# Editing a minibinder against a Bacillales post-transcriptional regulator

The target is a post-transcriptional regulator from Bacillales.

Target sequence: MNVGHEYDRFRTLVKPALESKLNEFRLLGYEKITEQELWDFLTKKKWKKVREEIHLYQIVQEILSVQVNEYMNFATVEAFKLTDFDINSEESRKELLK

Starting minibinder sequence: SLLVLDAEVPPSPALRKQASRFLAQARREGAELVDDVAQSLRDLVAADPDDPDGPPRIPVRITARPERYSPALRQRLERLAFIIRAFAEQ

Folding the sequences together gives this model.
């Protein structure tokens, strides 16, 4: 169910900002996060509501403001929706604590 | 790859962070920055967006000499210039 997002039209234009954020993630030890996964987080979580008038600098600012823990919390919740959380809770905590 | 930028930007936490990271990487690599690049980036780092007495916009001038930089440092400068241009439109 991949319905397009209103801000998808900016994705190519803001690619330098996305690359900057992905490089930050890699320096913090999160080398496997892809541009698509970051864009999914932005469109599904951060940009649930779109602004009446959006400008390039605002999108760039919001991309650069993403903290890796925000992304990881989102990714964990998304994984929880796909699995029985009670069965996996102890294992998930061990993975996060490594 | 040759970069010339002349803009004014509001102070922002994102620009401080990006400028600081570029300066730190340049220092680690021993890169000698052109004076206007070094000064502009120091001004961005010094500009506290929460300071009510600080300037509302910061002039930025970058004349790059990318042949002096590693490929990684050049890419970081190009991304930073894009970000500065985007923020100048505020």
């Amino acid at each position: 169910m991949n319905v397009g997002h209103e801000y998808d039209r900016f994705r190519t234009l803001v690619k330098p900002a996305l690359e900057s954020k992905l490089n930050e993630f890699r320096l913090l030890g999160y080398e496997k996060i892809t541009e698509q996964e970051l864009w999914d987080f932005l469109t599904k979580k951060k940009w649930k509501k779109v602004r009446e008038e959006i400008h390039l600098y605002q999108i760039v600012q919001e991309i650069l403001s993403v903290q890796v823990n925000e992304y990881m919390n989102f990714a964990t919740v998304e994984a929880f929706k796909l699995t029985d959380f009670d069965i996996n809770s102890e294992e998930s905590r061990k993975e996060l604590l490594k | 790859s040759l970069l010339v930028l002349d803009a004014e930007v509001p102070p922002s936490p994102a620009l401080r962070k990006q400028a600081s990271r570029f300066l730190a990487q340049a220092r680690r690599e021993g890169a000698e920055l052109v004076d206007d690049v070094a000064q502009s980036l120091r001004d961005l780092v010094a500009a506290d967006p929460d300071d009510p007495d600080g300037p509302p916009r910061i002039p930025v001038r970058i004349t790059a000499r990318p042949e002096r930089y590693s490929p990684a440092l050049r890419q970081r400068l190009e991304r930073l210039a894009f970000i500065i241009r985007a923020f100048a439109e505020q």

All structures and binding effects described here are computed predictions, not experimental measurements.

## Positions 86 and 83 on the binder's third helix

What happens to binding if we make A86V in the starting design, our first baseline?

Predicted binding gets much weaker. The binder's A86 rests against the target's L56, and valine reaches Y57 and V60 as well. Elsewhere, the binder's R21 stops packing against the target's E24, and its K17 moves away from the target's K21. The extra contacts may reflect crowding, with a branched side chain shifting the binder where only a methyl group fits comfortably.

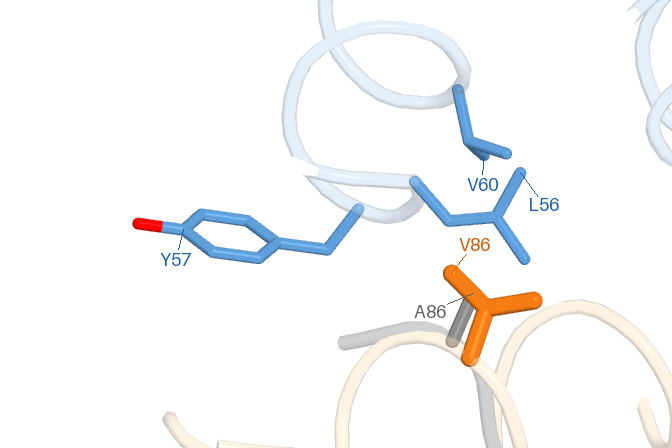
A86V near the target's L56, Y57 and V60, with the old side chain in gray, the new one in orange and target residues in blue. Dashes in these pictures mark polar contacts in a single prediction; the text follows the consensus of the predictions, so the two can differ.

Does I83Q compromise recognition of the target?

Yes, predicted recognition suffers badly. The binder's I83 sits against the target's V60 and L64, and with glutamine the model finds no reliable way to place the binder. A polar amide is probably a poor partner for these hydrocarbon side chains, which offer it no hydrogen bonds.

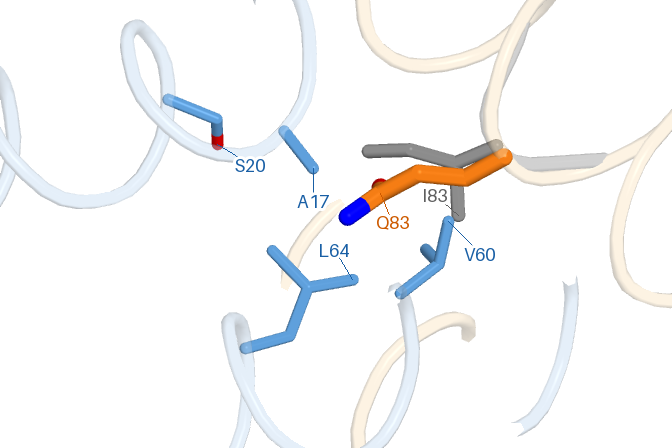
I83Q laid onto the baseline pose, with the target's A17, S20, V60 and L64.

## Across the first and third helices

How does R21Q, on the binder's first helix, compare with the baseline?

The two are predicted to bind about equally well. The binder's R21 lies against the target's E24 and forms a salt bridge with it, whereas glutamine makes no lasting contact. The bridge seems dispensable, perhaps because the binder's K17 also pairs with E24. With nothing gained, the baseline keeps arginine.

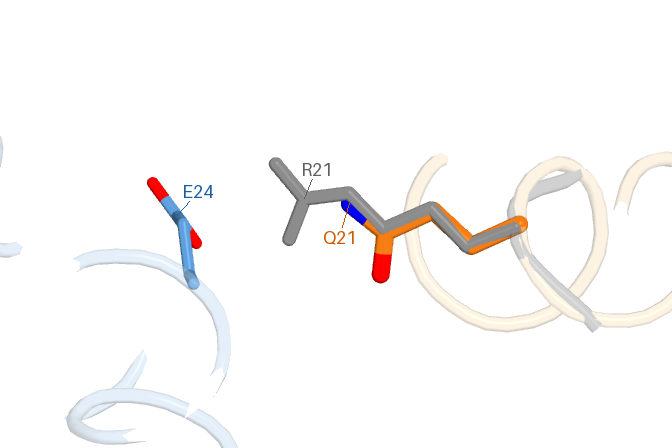
R21Q beside the target's E24.

Is F82L, on the binder's third helix, a neutral change for binding?

No, it is predicted to be highly detrimental. The binder's F82 nestles against the target's V14, P16 and V60, and the leucine variant has no dependable modelled pose. Leucine is also hydrophobic, so greasiness alone appears insufficient. The broad, flat ring probably fills this space in a way the smaller side chain cannot.

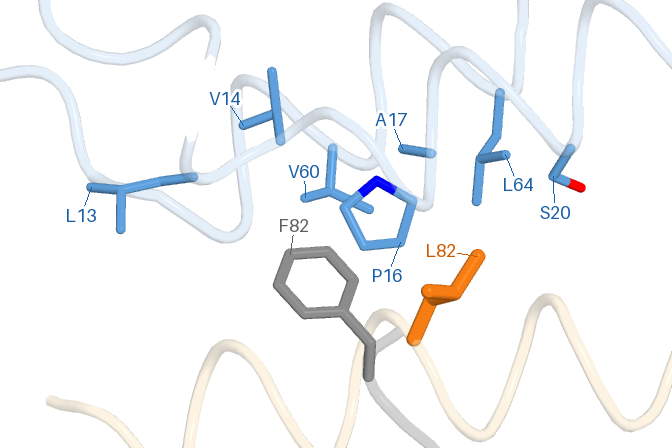
F82L among the target's L13, V14, P16, A17, S20, V60 and L64.

Is it fair to say that A14L, on the binder's first helix, outperforms the baseline?

Yes, it is predicted to bind better. The binder's A14 touches only the target's L64, while leucine keeps that contact and extends to Q61. There seems to be spare room here, and a longer nonpolar side chain can use it to cover more of the target's surface. A14L becomes the baseline for the next step.

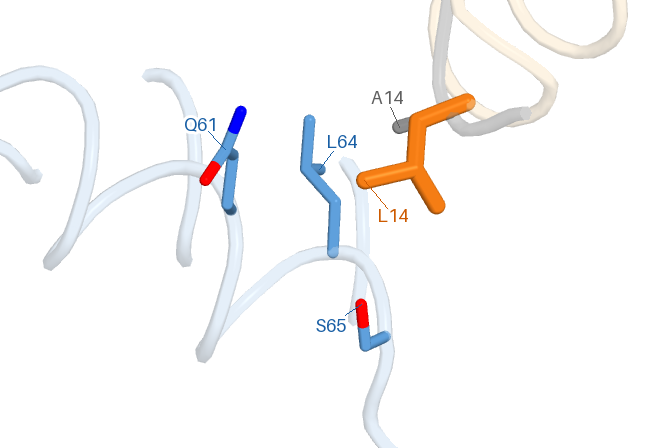
A14L next to the target's Q61, L64 and S65.

## The binder's position 79

What happens to binding if we go with R79A?

It weakens in the prediction. On the third helix, the binder's R79 lies along the target's P16 and E19 and forms a salt bridge with E19. Alanine only grazes P16 and S20. The binder's K17 also moves away from the target's like-charged K21, but any relief is not enough to compensate. The loss probably reflects both arginine's charge and its long stem, which this edit removes together.

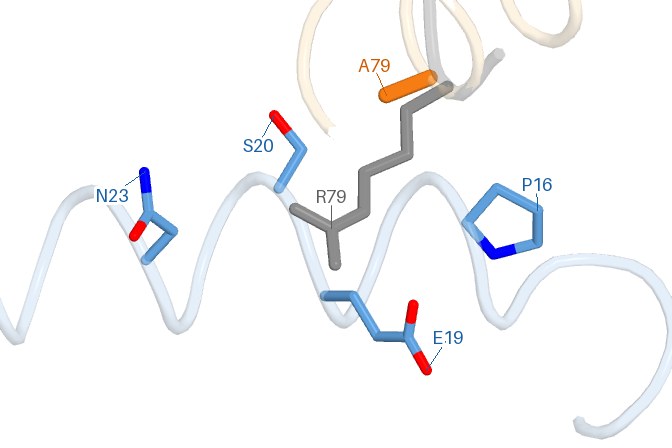
R79A with the target's P16, E19, S20 and N23.

Does R79Y compromise recognition of the target?

Yes, and the predicted damage is large. Tyrosine replaces the arginine that meets the target's P16 and E19, and the model can no longer settle on a bound arrangement. Bulk evidently does not stand in for arginine. Like alanine, tyrosine cannot form the salt bridge, and its rigid ring may also be hard to accommodate.

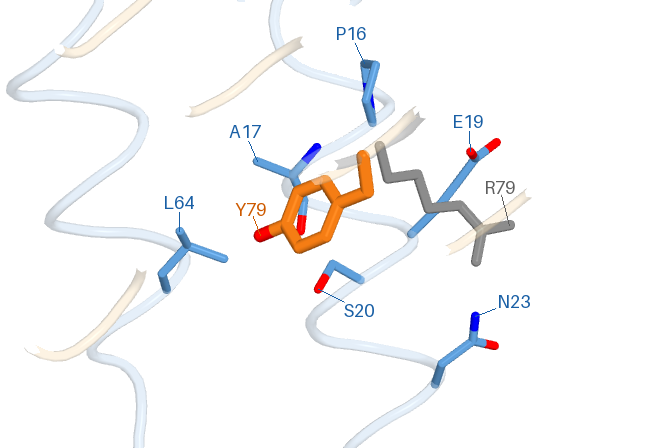
R79Y laid onto the baseline pose, with the target's P16, A17, E19, S20, N23 and L64.

## Along the binder's third helix

How does I83S measure up against the baseline?

It is expected to bind far less well. Serine replaces the isoleucine lying against the target's V60 and L64, and no trustworthy pose emerges. Being small and polar, serine would probably leave a gap over this hydrophobic surface. As with glutamine, the close nonpolar fit appears to be what is missing.

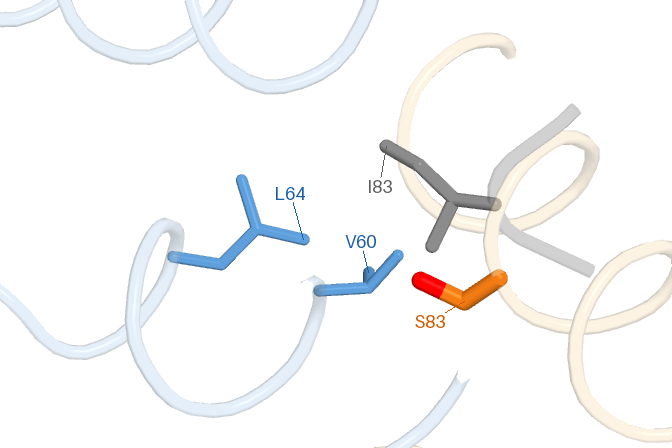
I83S facing the target's V60 and L64.

Is I83K neutral as far as binding goes?

No, the prediction is sharply worse. The isoleucine contacts with the target's V60 and L64 give way to an uncertain placement of the whole binder. Lysine has a hydrocarbon stem, but it ends in a charge that is costly to shield from water, and neither of those target side chains can offset it.

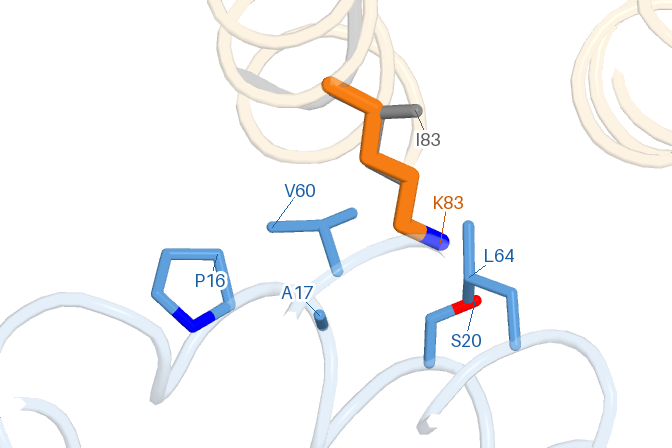
I83K laid onto the baseline pose, with the target's P16, A17, S20, V60 and L64.

Would it be accurate to say that F87Y outperforms the baseline?

No, it is predicted to underperform by a wide margin. The binder's F87 rests on the target's V60 and Q61, and with tyrosine the model offers no convincing complex. The only addition is a hydroxyl group, which suggests that the tip of the ring has little room or no suitable hydrogen-bonding partner.

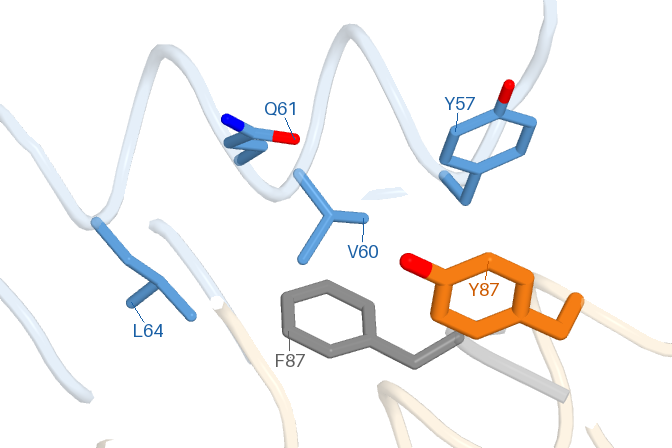
F87Y beside the target's Y57, V60, Q61 and L64.

What does R76I do to binding?

Very little, as predicted binding is roughly unchanged. The binder's R76 only brushes the target's L27, and isoleucine has no consistent contact with the target. A hydrophobic side chain could in principle pair with L27, but this position seems too peripheral for the shorter isoleucine to do so. The edit is not carried forward.

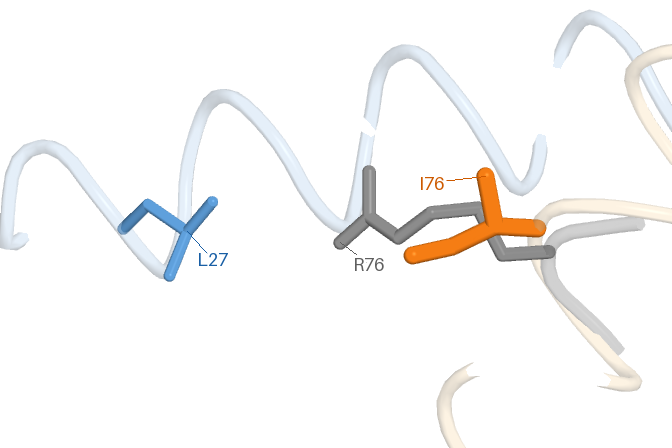
R76I near the target's L27.

Does A86Y compromise recognition of the target?

Yes, modelled recognition drops steeply. Alanine fits against the target's L56, whereas tyrosine leaves the binder without a well-defined pose. Valine and tyrosine differ in shape and polarity, yet both are larger than alanine and both do poorly. The simplest inference is that the helix passes too close to the target here for a bulky side chain.

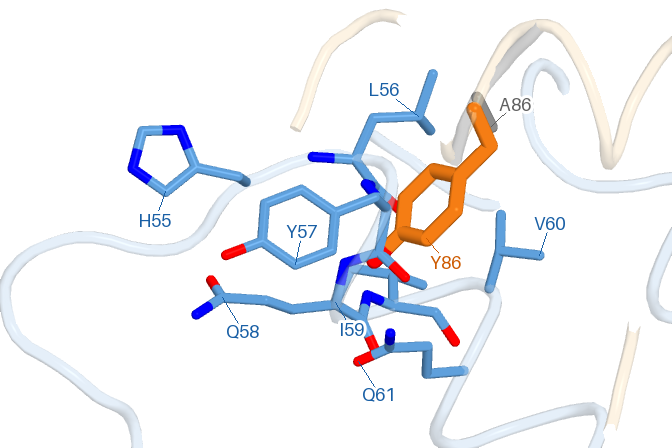
A86Y laid onto the baseline pose, with the target's stretch from H55 to Q61.

How does I83Y fare relative to the baseline?

It falls far short in predicted binding. With tyrosine in place of the isoleucine that meets the target's V60 and L64, the model cannot dock the binder reliably. The ring offers plenty of nonpolar surface, but it is larger, flat and tipped with a hydroxyl. Together with glutamine, serine and lysine, it suggests that this site needs a compact, wholly nonpolar side chain.

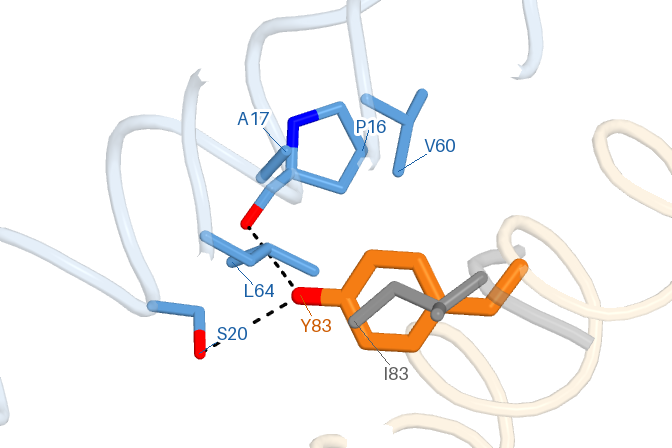
I83Y among the target's P16, A17, S20, V60 and L64.

Is E89I a neutral change?

No, it is predicted to be very harmful. The binder's E89, near the end of the third helix, makes only glancing contact with the target's Y57, yet the isoleucine variant has no reliable pose. So faint a contact does not explain the result. An effect on the binder's own helix is possible, but this step does not establish one.

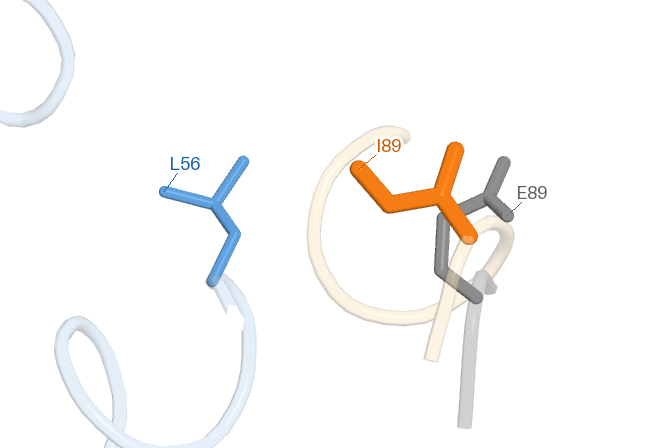
E89I laid onto the baseline pose, with the target's L56.

## Position 18 on the binder's first helix

Can we say that Q18R outperforms the baseline?

Yes, predicted binding improves. The binder's Q18 forms a hydrogen bond with the target's S20. Arginine keeps that bond, adds a salt bridge to E24 and reaches L64. It also comes close to the target's positively charged K21, while the binder's K17 moves away from that residue. Arginine's length and charged tip probably gain more than the nearby like charge costs. Q18R joins A14L in the baseline.

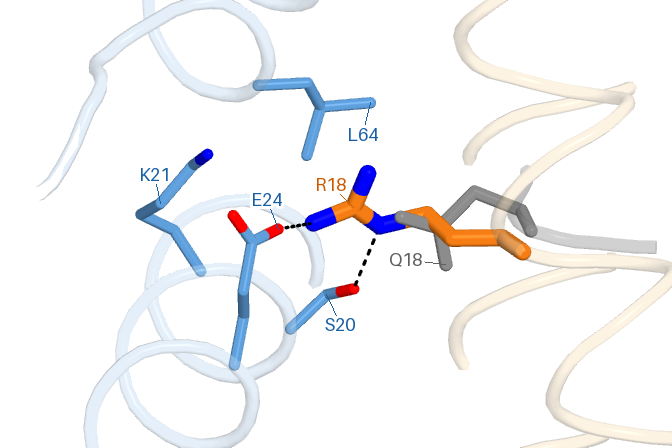
Q18R with the target's S20, K21, E24 and L64.

## The binder's position 87

What happens if we make F87Y now that the baseline includes Q18R?

Predicted binding again gets much weaker. The binder's F87 still lies against the target's V60 and Q61, and tyrosine again leaves the pose unresolved. The added contacts on the first helix do not rescue it, which supports the inference that the hydroxyl is a poor local fit.

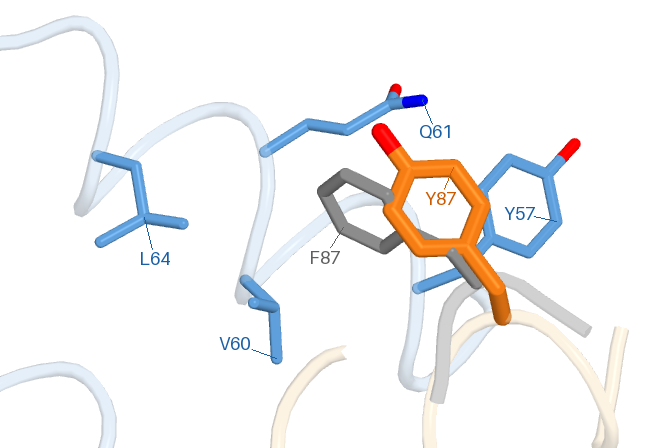
F87Y laid onto the pose of the baseline carrying Q18R, with the target's Y57, V60, Q61 and L64.

Does F87A compromise recognition of the target?

Yes, severely, according to the prediction. Alanine removes the ring that covers the target's V60 and Q61, and the model finds no credible binding position. Since both removing the ring and adding a hydroxyl are costly, this site seems to need phenylalanine's particular size and nonpolar character.

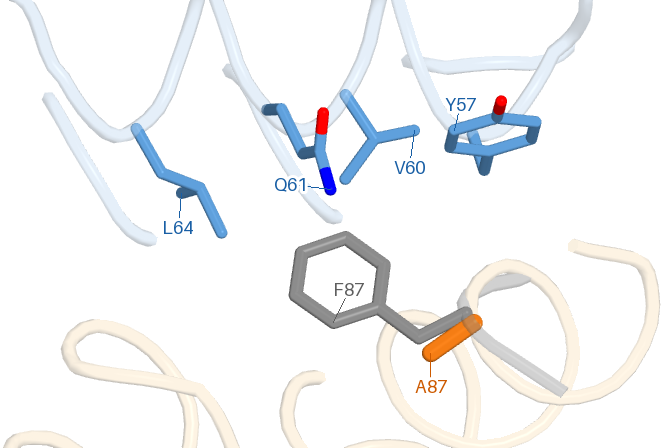
F87A laid onto the baseline pose, with the target's Y57, V60, Q61 and L64.

## What the target wants from a binder

The best design overall carries A14L+Q18R. It is predicted to bind far better than the starting design, and its interface is modelled with confidence.

Final sequence: SLLVLDAEVPPSPLLRKRASRFLAQARREGAELVDDVAQSLRDLVAADPDDPDGPPRIPVRITARPERYSPALRQRLERLAFIIRAFAEQ

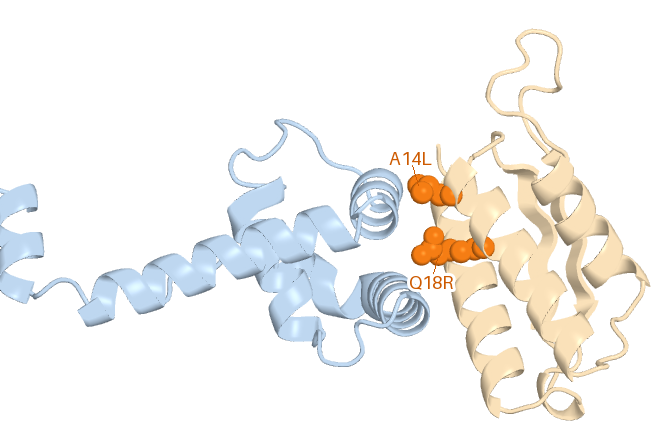
The whole final complex, with the target in pale blue, the binder in pale orange and the changed side chains, L14 and R18, as orange spheres.

The predictions favor a closely fitted hydrophobic core on the binder's third helix. In the final design, F82 meets the target's L13, V14, P16 and V60, I83 meets V60 and L64, and F87 meets V60 and Q61. This core appears to need phenylalanine rings at 82 and 87 and a compact aliphatic side chain at 83. Position 86 is best kept small against the target's L56, and arginine is preferred at 79, where it pairs with the target's E19.

The predicted gains come from longer side chains on the binder's first helix: leucine at 14 against the target's Q61 and L64, and arginine at 18 reaching S20, E24 and L64. The binder's R21 and R76 each tolerate the one replacement tried.

The predictions argue against polar, charged or bulky replacements at 83, a smaller side chain at 82 or 87, a hydroxyl on the ring at 87, added bulk at 86 and removal of the charge at 79. They also favor keeping E89 over isoleucine, although its contacts do not show why.